Designing a minibinder for a Rhodothermales lipoprotein

Target lipoprotein: MLRPLLLAALLPFVGCSAPAQVDPGDGPVIGPQIPSGPAAERSPDLDAARERWADAGLDAYTMTLQRICFCPSPDYTGPFEVTVRDGAVETVRLDGATVDDERGVSVDDLFALIEEAYERNAARVELEFHPELGYPTSLGIDYDTMMADEEIAYRVSDLRASDR

Starting binder: QPSLAAYLRSFYAIAEYRVERGRGSDEHREALEEAIRRQAEEDPEHREAYMALIERIRELFRRQ

A model of the two together, with the target as the first chain:
Amino acid sequence: MLRPLLLAALLPFVGCSAPAQVDPGDGPVIGPQIPSGPAAERSPDLDAARERWADAGLDAYTMTLQRICFCPSPDYTGPFEVTVRDGAVETVRLDGATVDDERGVSVDDLFALIEEAYERNAARVELEFHPELGYPTSLGIDYDTMMADEEIAYRVSDLRASDR
Amino acid sequence: QPSLAAYLRSFYAIAEYRVERGRGSDEHREALEEAIRRQAEEDPEHREAYMALIERIRELFRRQ
């Protein structure tokens, strides 16, 4: 085994690359910080869909949720039966068994994910909404289309209002 | 610990979604097949099931 040669590596700072001078009246142009393609344009249907969902006033419902990604674990794929009460995930089931509720999301959480995707300049946002109730039936987000494994999608079906 | 069924459902859902959205490129299919082969190496007891899944995915991509 080679003995480690210790060395303080003094990085050579010999050539000061002079930082560009910034004039007080001509501040630098702040551009995109993410090395990705053009950001997705906001869907013209999103505001109307949110309004339909709010108008439906559902705070208790069940739905089938599927998550589609190269996820850290396939246990997050589902399909899950998600029970929402008071607007929040109450229980999540997979194949008839209760699982951790962290595997589920509510419709409000899905809308928040959509807003986050636009806020973070996702390269692709693909949306389908229920024609009457407005909830997302399909949501696909790709933050960088140059990387084949970056996409995540959610699918919602069989959403039904539930009694308290 | 994820089951065989969970892995098979997860990989196939990716394939179905990409084909459904019209993004069934050779690049996407090859990346998915490579991920499945890696999982088959981690779980050699079920290698035949993962190879059968790859063939199902190839057939799905051909039909798009």

Every structure and binding outcome here comes from computation, not experiment.

What happens when the binder's Ala13, which grazes the target's Gln66 and Ile68, changes to Glu, and its noncontacting Glu27 to Ser? The step is predicted to impair binding severely. No reliable complex emerges, so the cause is unclear.

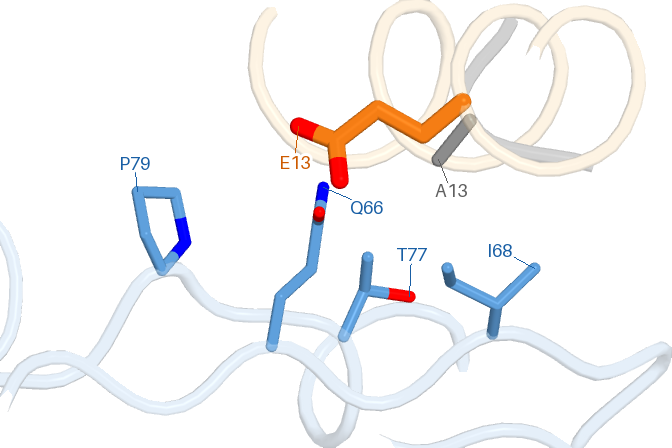
Ala13 to Glu, overlaid on the earlier pose near target Gln66 and Ile68, with the old side chain gray, the new orange and target residues blue. The close-ups each come from a single predicted structure, whose polar contacts are dashed; the discussion ignores those that don't recur across predictions.

Arg21 forms salt bridges with target Glu126 and Glu128, while Ala31 has no steady partner. How do Arg21 to Tyr and Ala31 to His fare? Predicted binding is essentially unchanged, and the parent sequence stays. Tyr21 hydrogen-bonds to target Glu128 and Ser138, and His31 reaches target Phe70, Ala148 and Asp149, perhaps offsetting the lost bridges.

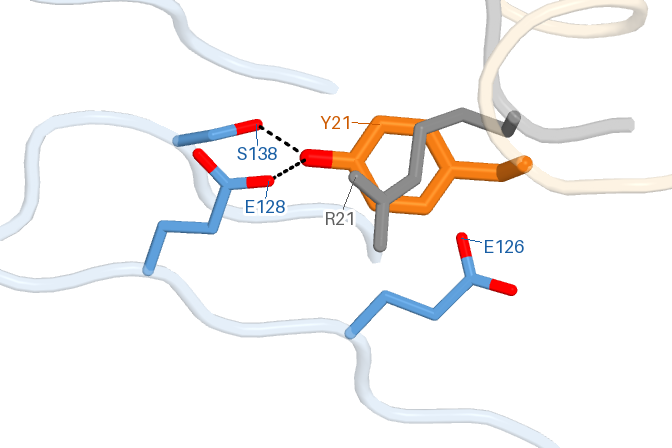
Arg21 to Tyr, with target Glu126, Glu128 and Ser138.

What about Gln1 to Asp, away from the interface, with Leu32 to Ile, where helix 2 meets the target's Phe70? This pair is predicted to impair binding greatly. With no dependable pose, neither mutation can be singled out.

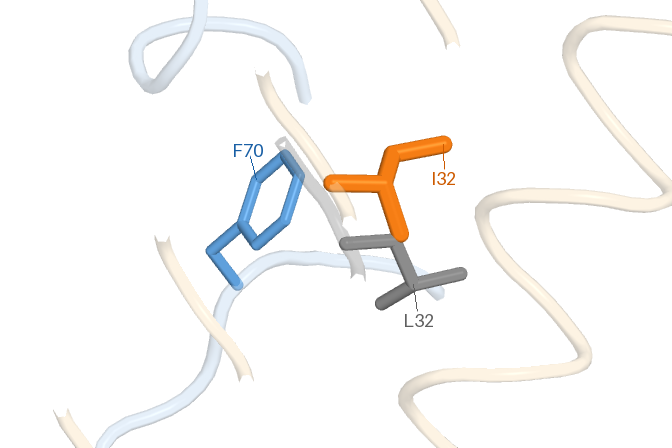
Leu32 to Ile, with target Phe70.

In helix 1, Ala6 rests on target Pro74 and Ala13 brushes target Gln66 and Ile68. What follows from Ala6 to Pro and Ala13 to Met? Binding is predicted to be heavily impaired, and the binder cannot be placed reliably. Proline may disrupt the helix, or position 13 may lack room.

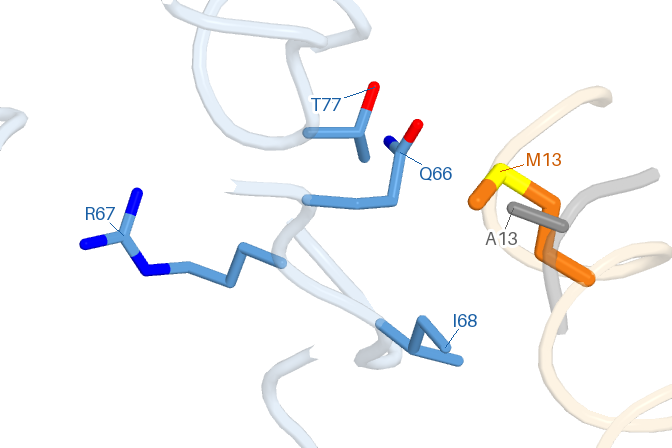
Ala13 to Met, with target Gln66, Arg67, Ile68 and Thr77.

Neither Ala31 nor Glu34 steadily touches the target, so do Ala31 to Phe and Glu34 to Gly matter? They are predicted to improve binding greatly, and the variant becomes the parent sequence. Phe31 lies against target Phe70, Ala148 and Asp149, Gly34 makes no contact, and the binder's Arg18 gains a salt bridge to target Glu151. His31 reached the same patch, so phenylalanine's greasier ring may suit it better, though the accompanying mutations differ.

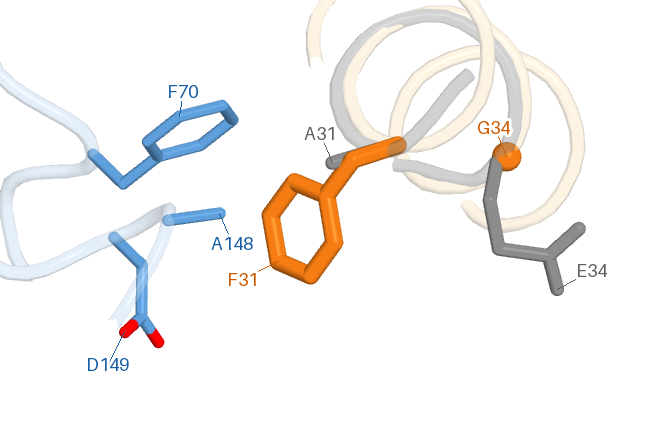
Ala31 to Phe and Glu34 to Gly, with target Phe70, Ala148 and Asp149.

His28 only skims the target's Ala148, and Ala49 in helix 3 is off the interface. What do His28 to Phe and Ala49 to Glu bring? The step is predicted to improve binding, and both are kept. Phe28 meets target Phe70, Glu49 remains unpartnered, and the binder's Tyr17 gains a hydrogen bond to target Glu151. More nonpolar cover for Phe70 is a plausible reason.

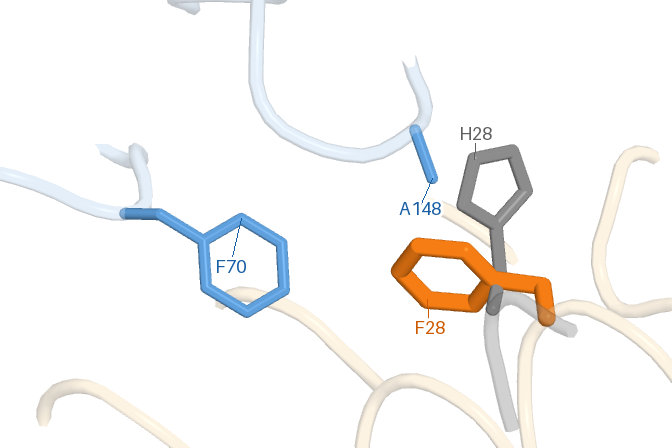
His28 to Phe, with target Phe70 and Ala148.

How does the binder respond to Ile14 to Val, against target Ile68, Cys69 and Phe70, and Glu20 to Gln, at a salt bridge with target Arg155? The pair is predicted to impair binding and is dropped. Val14 keeps its neighbours with less bulk, Gln20 offers Arg155 only a hydrogen bond, and Tyr17 loses its bond to target Glu151. Looser packing or the missing charge could be responsible.

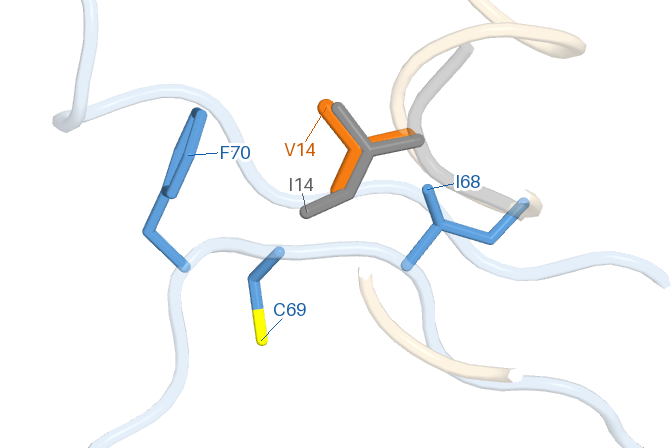
Ile14 to Val, with target Ile68, Cys69 and Phe70.

And if Ile14 to Val comes instead with Arg9 to His, where arginine pairs with target Asp95? Binding is predicted to be sharply impaired. His9 finds no partner, and the binder's Ser10 loses target Pro74 and Thr77. Both valine variants do poorly, but the lost salt bridge may explain the steeper fall here.

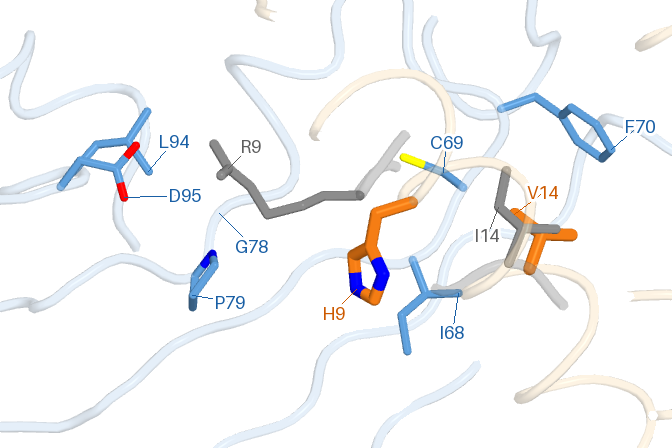
Ile14 to Val and Arg9 to His, with target Ile68, Cys69, Phe70 and Asp95.

Ser10 touches target Pro74 and hydrogen-bonds to target Thr77, while Glu20 pairs with target Arg155. What comes of Ser10 to Tyr and Glu20 to Asp? Together they are predicted to improve binding, and they join the parent sequence. Tyr10 spans target Phe70, Cys71 and Pro74 and hydrogen-bonds to the Cys71 backbone, while Asp20 preserves the salt bridge. The ring probably covers nonpolar surface beyond serine's reach.

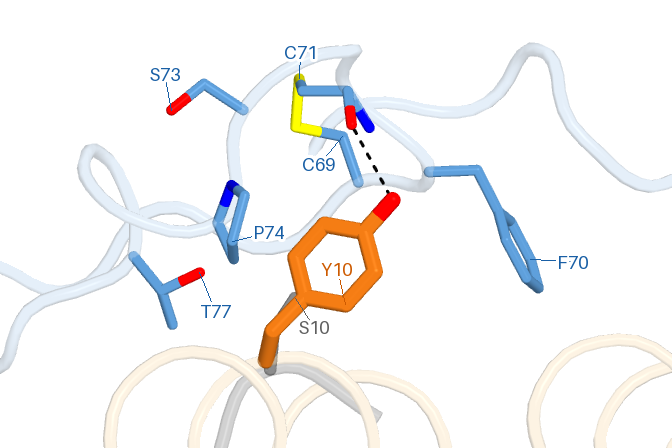
Ser10 to Tyr, with target Phe70, Cys71, Pro74 and Thr77.

Ile14 sits against target Ile68, Cys69 and Phe70, and Tyr17 touches target Ile68, Ala153, Arg155 and Glu151. What would Ile14 to Leu with Tyr17 to Arg do? They are predicted to impair binding substantially. Arg17 gains salt bridges to target Glu126 and Glu151, but Leu14 loses Ile68, and contacts earlier in the binder slip. Shape may matter more here than added charge.

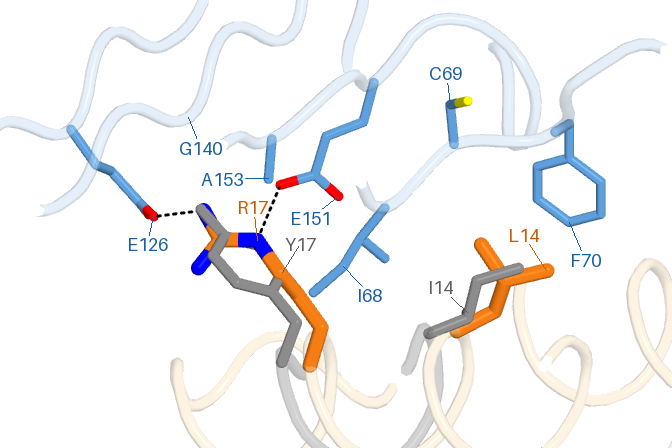
Tyr17 to Arg and Ile14 to Leu, with target Ile68, Phe70, Glu126 and Glu151.

The binder's Arg9 engages target Asp95 and the Gly78 backbone, and its Arg18 engages target Glu151 and the Ala148 backbone. How do Arg9 to Ile and Arg18 to Pro turn out? Predicted binding is severely impaired, with no trustworthy pose. Neither replacement can form a salt bridge, and proline may also bend helix 1.

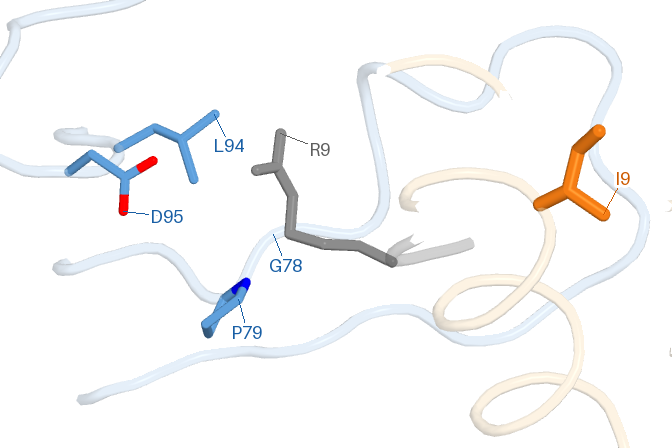
Arg9 to Ile, overlaid on the earlier pose near target Gly78 and Asp95.

What of Ala6 to Arg, against target Pro74, with Ser25 to Asp in a loop clear of the target? This step is predicted to impair binding. Arg6 adds target Leu94 and salt bridges to target Asp75 and Asp95, Asp25 touches nothing, and Arg9 loses its bond to target Gly78. The gains do not explain the result, though the two arginines may compete.

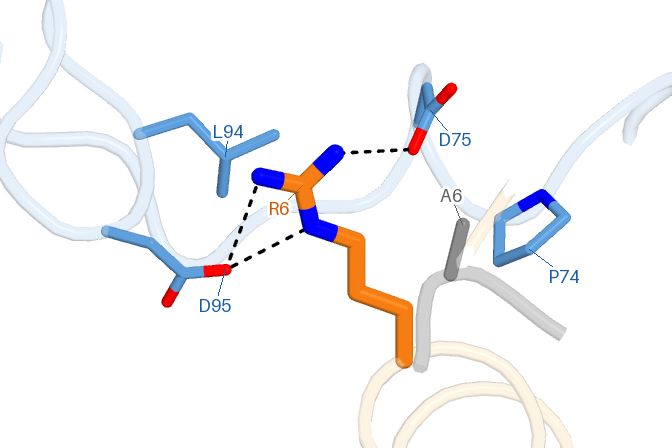
Ala6 to Arg, with target Pro74, Asp75, Leu94 and Asp95.

Pro2 leans on target Pro74 and Asp75, and Leu32 on target Phe70. Where do Pro2 to Asp and Leu32 to Gln lead? They are predicted to impair binding markedly. Asp2 loses contact, Gln32 stays beside Phe70, and Arg9 parts from target Asp95. Asp75 may repel the new acid, and polar glutamine probably suits Phe70 poorly.

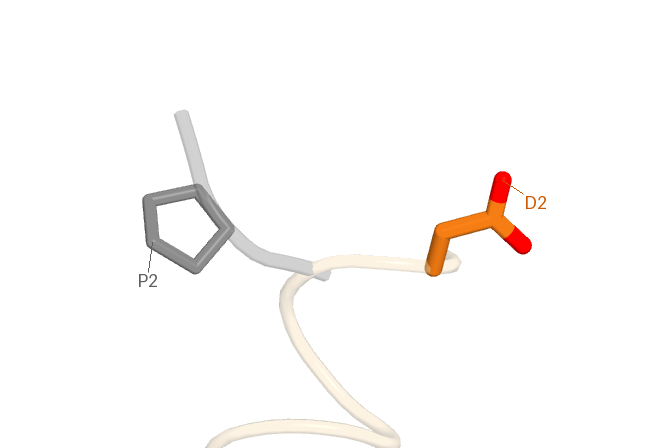
Pro2 to Asp, with the old binder overlaid on the new pose and no target residue close enough to draw.

Is it different when Pro2 to Asp accompanies Leu32 to Pro at the same contacts? Binding is again predicted to be greatly impaired, now without a credible pose. Proline could additionally break helix 2.

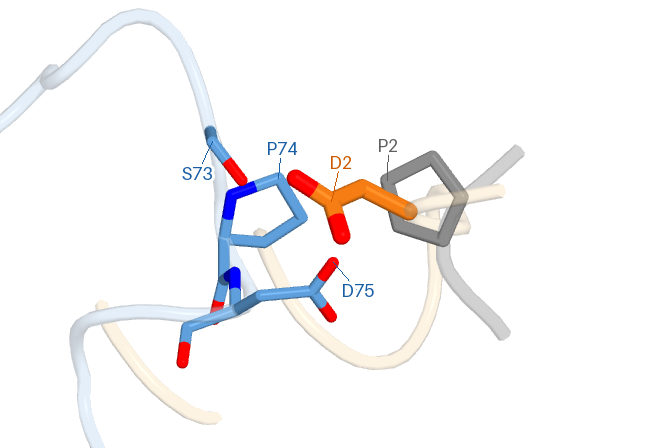
Pro2 to Asp, overlaid on the earlier pose near target Ser73, Pro74 and Asp75.

The binder's Tyr10 and Phe28 both contact target Phe70, with Tyr10 also reaching target Cys71 and Pro74. What do Tyr10 to Thr and Phe28 to Leu yield? The pair is predicted to impair binding steeply. Thr10 hydrogen-bonds to target Pro74 and Thr77 but leaves Phe70 and Cys71, and Leu28 hardly reaches Phe70. Uncovering that ring is the likely cost.

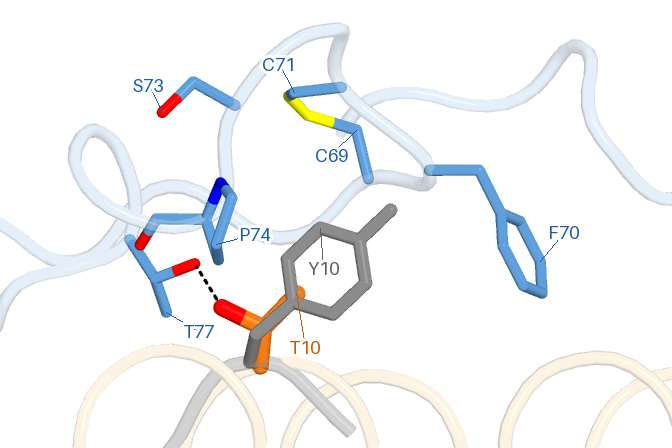
Tyr10 to Thr, with target Phe70, Cys71, Pro74 and Thr77.

Arg18 holds target Ala148 and Glu151, while Arg23 bridges target Glu126 and Glu151 despite lying beside target Arg124. What results from Arg18 to Val and Arg23 to Glu? Binding is predicted to be strongly impaired. The binder shifts, Val18 loses contact, and Glu23 pairs with Arg124. That bridge apparently cannot replace those lost to the acidic patch.

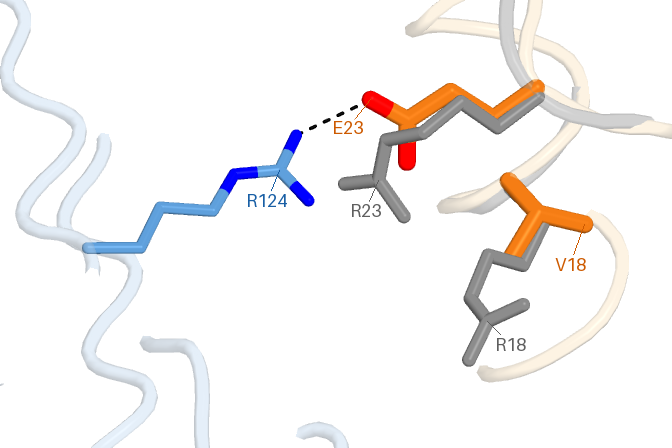
Arg23 to Glu and Arg18 to Val near target Arg124, with the old binder overlaid on the new pose.

The best design carries Ser10 to Tyr, Glu20 to Asp, His28 to Phe, Ala31 to Phe, Glu34 to Gly and Ala49 to Glu. It has a confidently modelled interface and is predicted to bind far better than the starting binder.

Final binder: QPSLAAYLRYFYAIAEYRVDRGRGSDEFREFLEGAIRRQAEEDPEHREEYMALIERIRELFRRQ

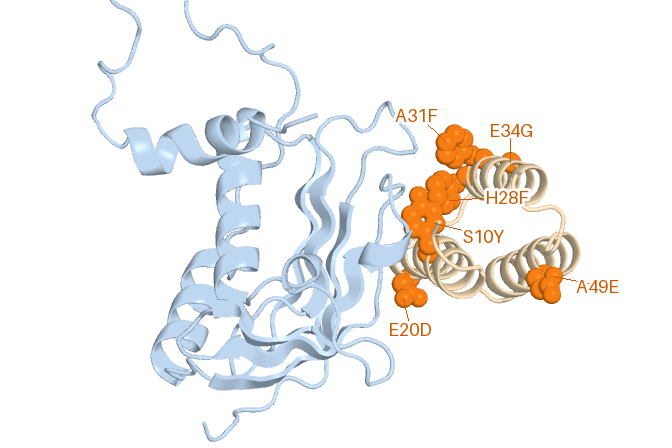
The final complex, with the target pale blue, the binder pale orange and side chains that differ from the start as orange spheres.

Although every mutation came paired, the predictions consistently favor nonpolar cover around the target's Phe70: aromatic rings at binder positions 10, 28 and 31, with Ile14 and Leu32. They also favor keeping the binder's Pro2, Ala6 and Tyr7 against target Pro74, and Ala13 and Tyr17 against target Ile68. Around this core, they favor arginines at binder positions 9, 18 and 23 for target Asp95, Glu151 and Glu126, and an acid at position 20 for target Arg155. They weigh against prolines within helices, an acid at position 2, larger residues at 6 and 13, and giving up close packing for extra salt bridges.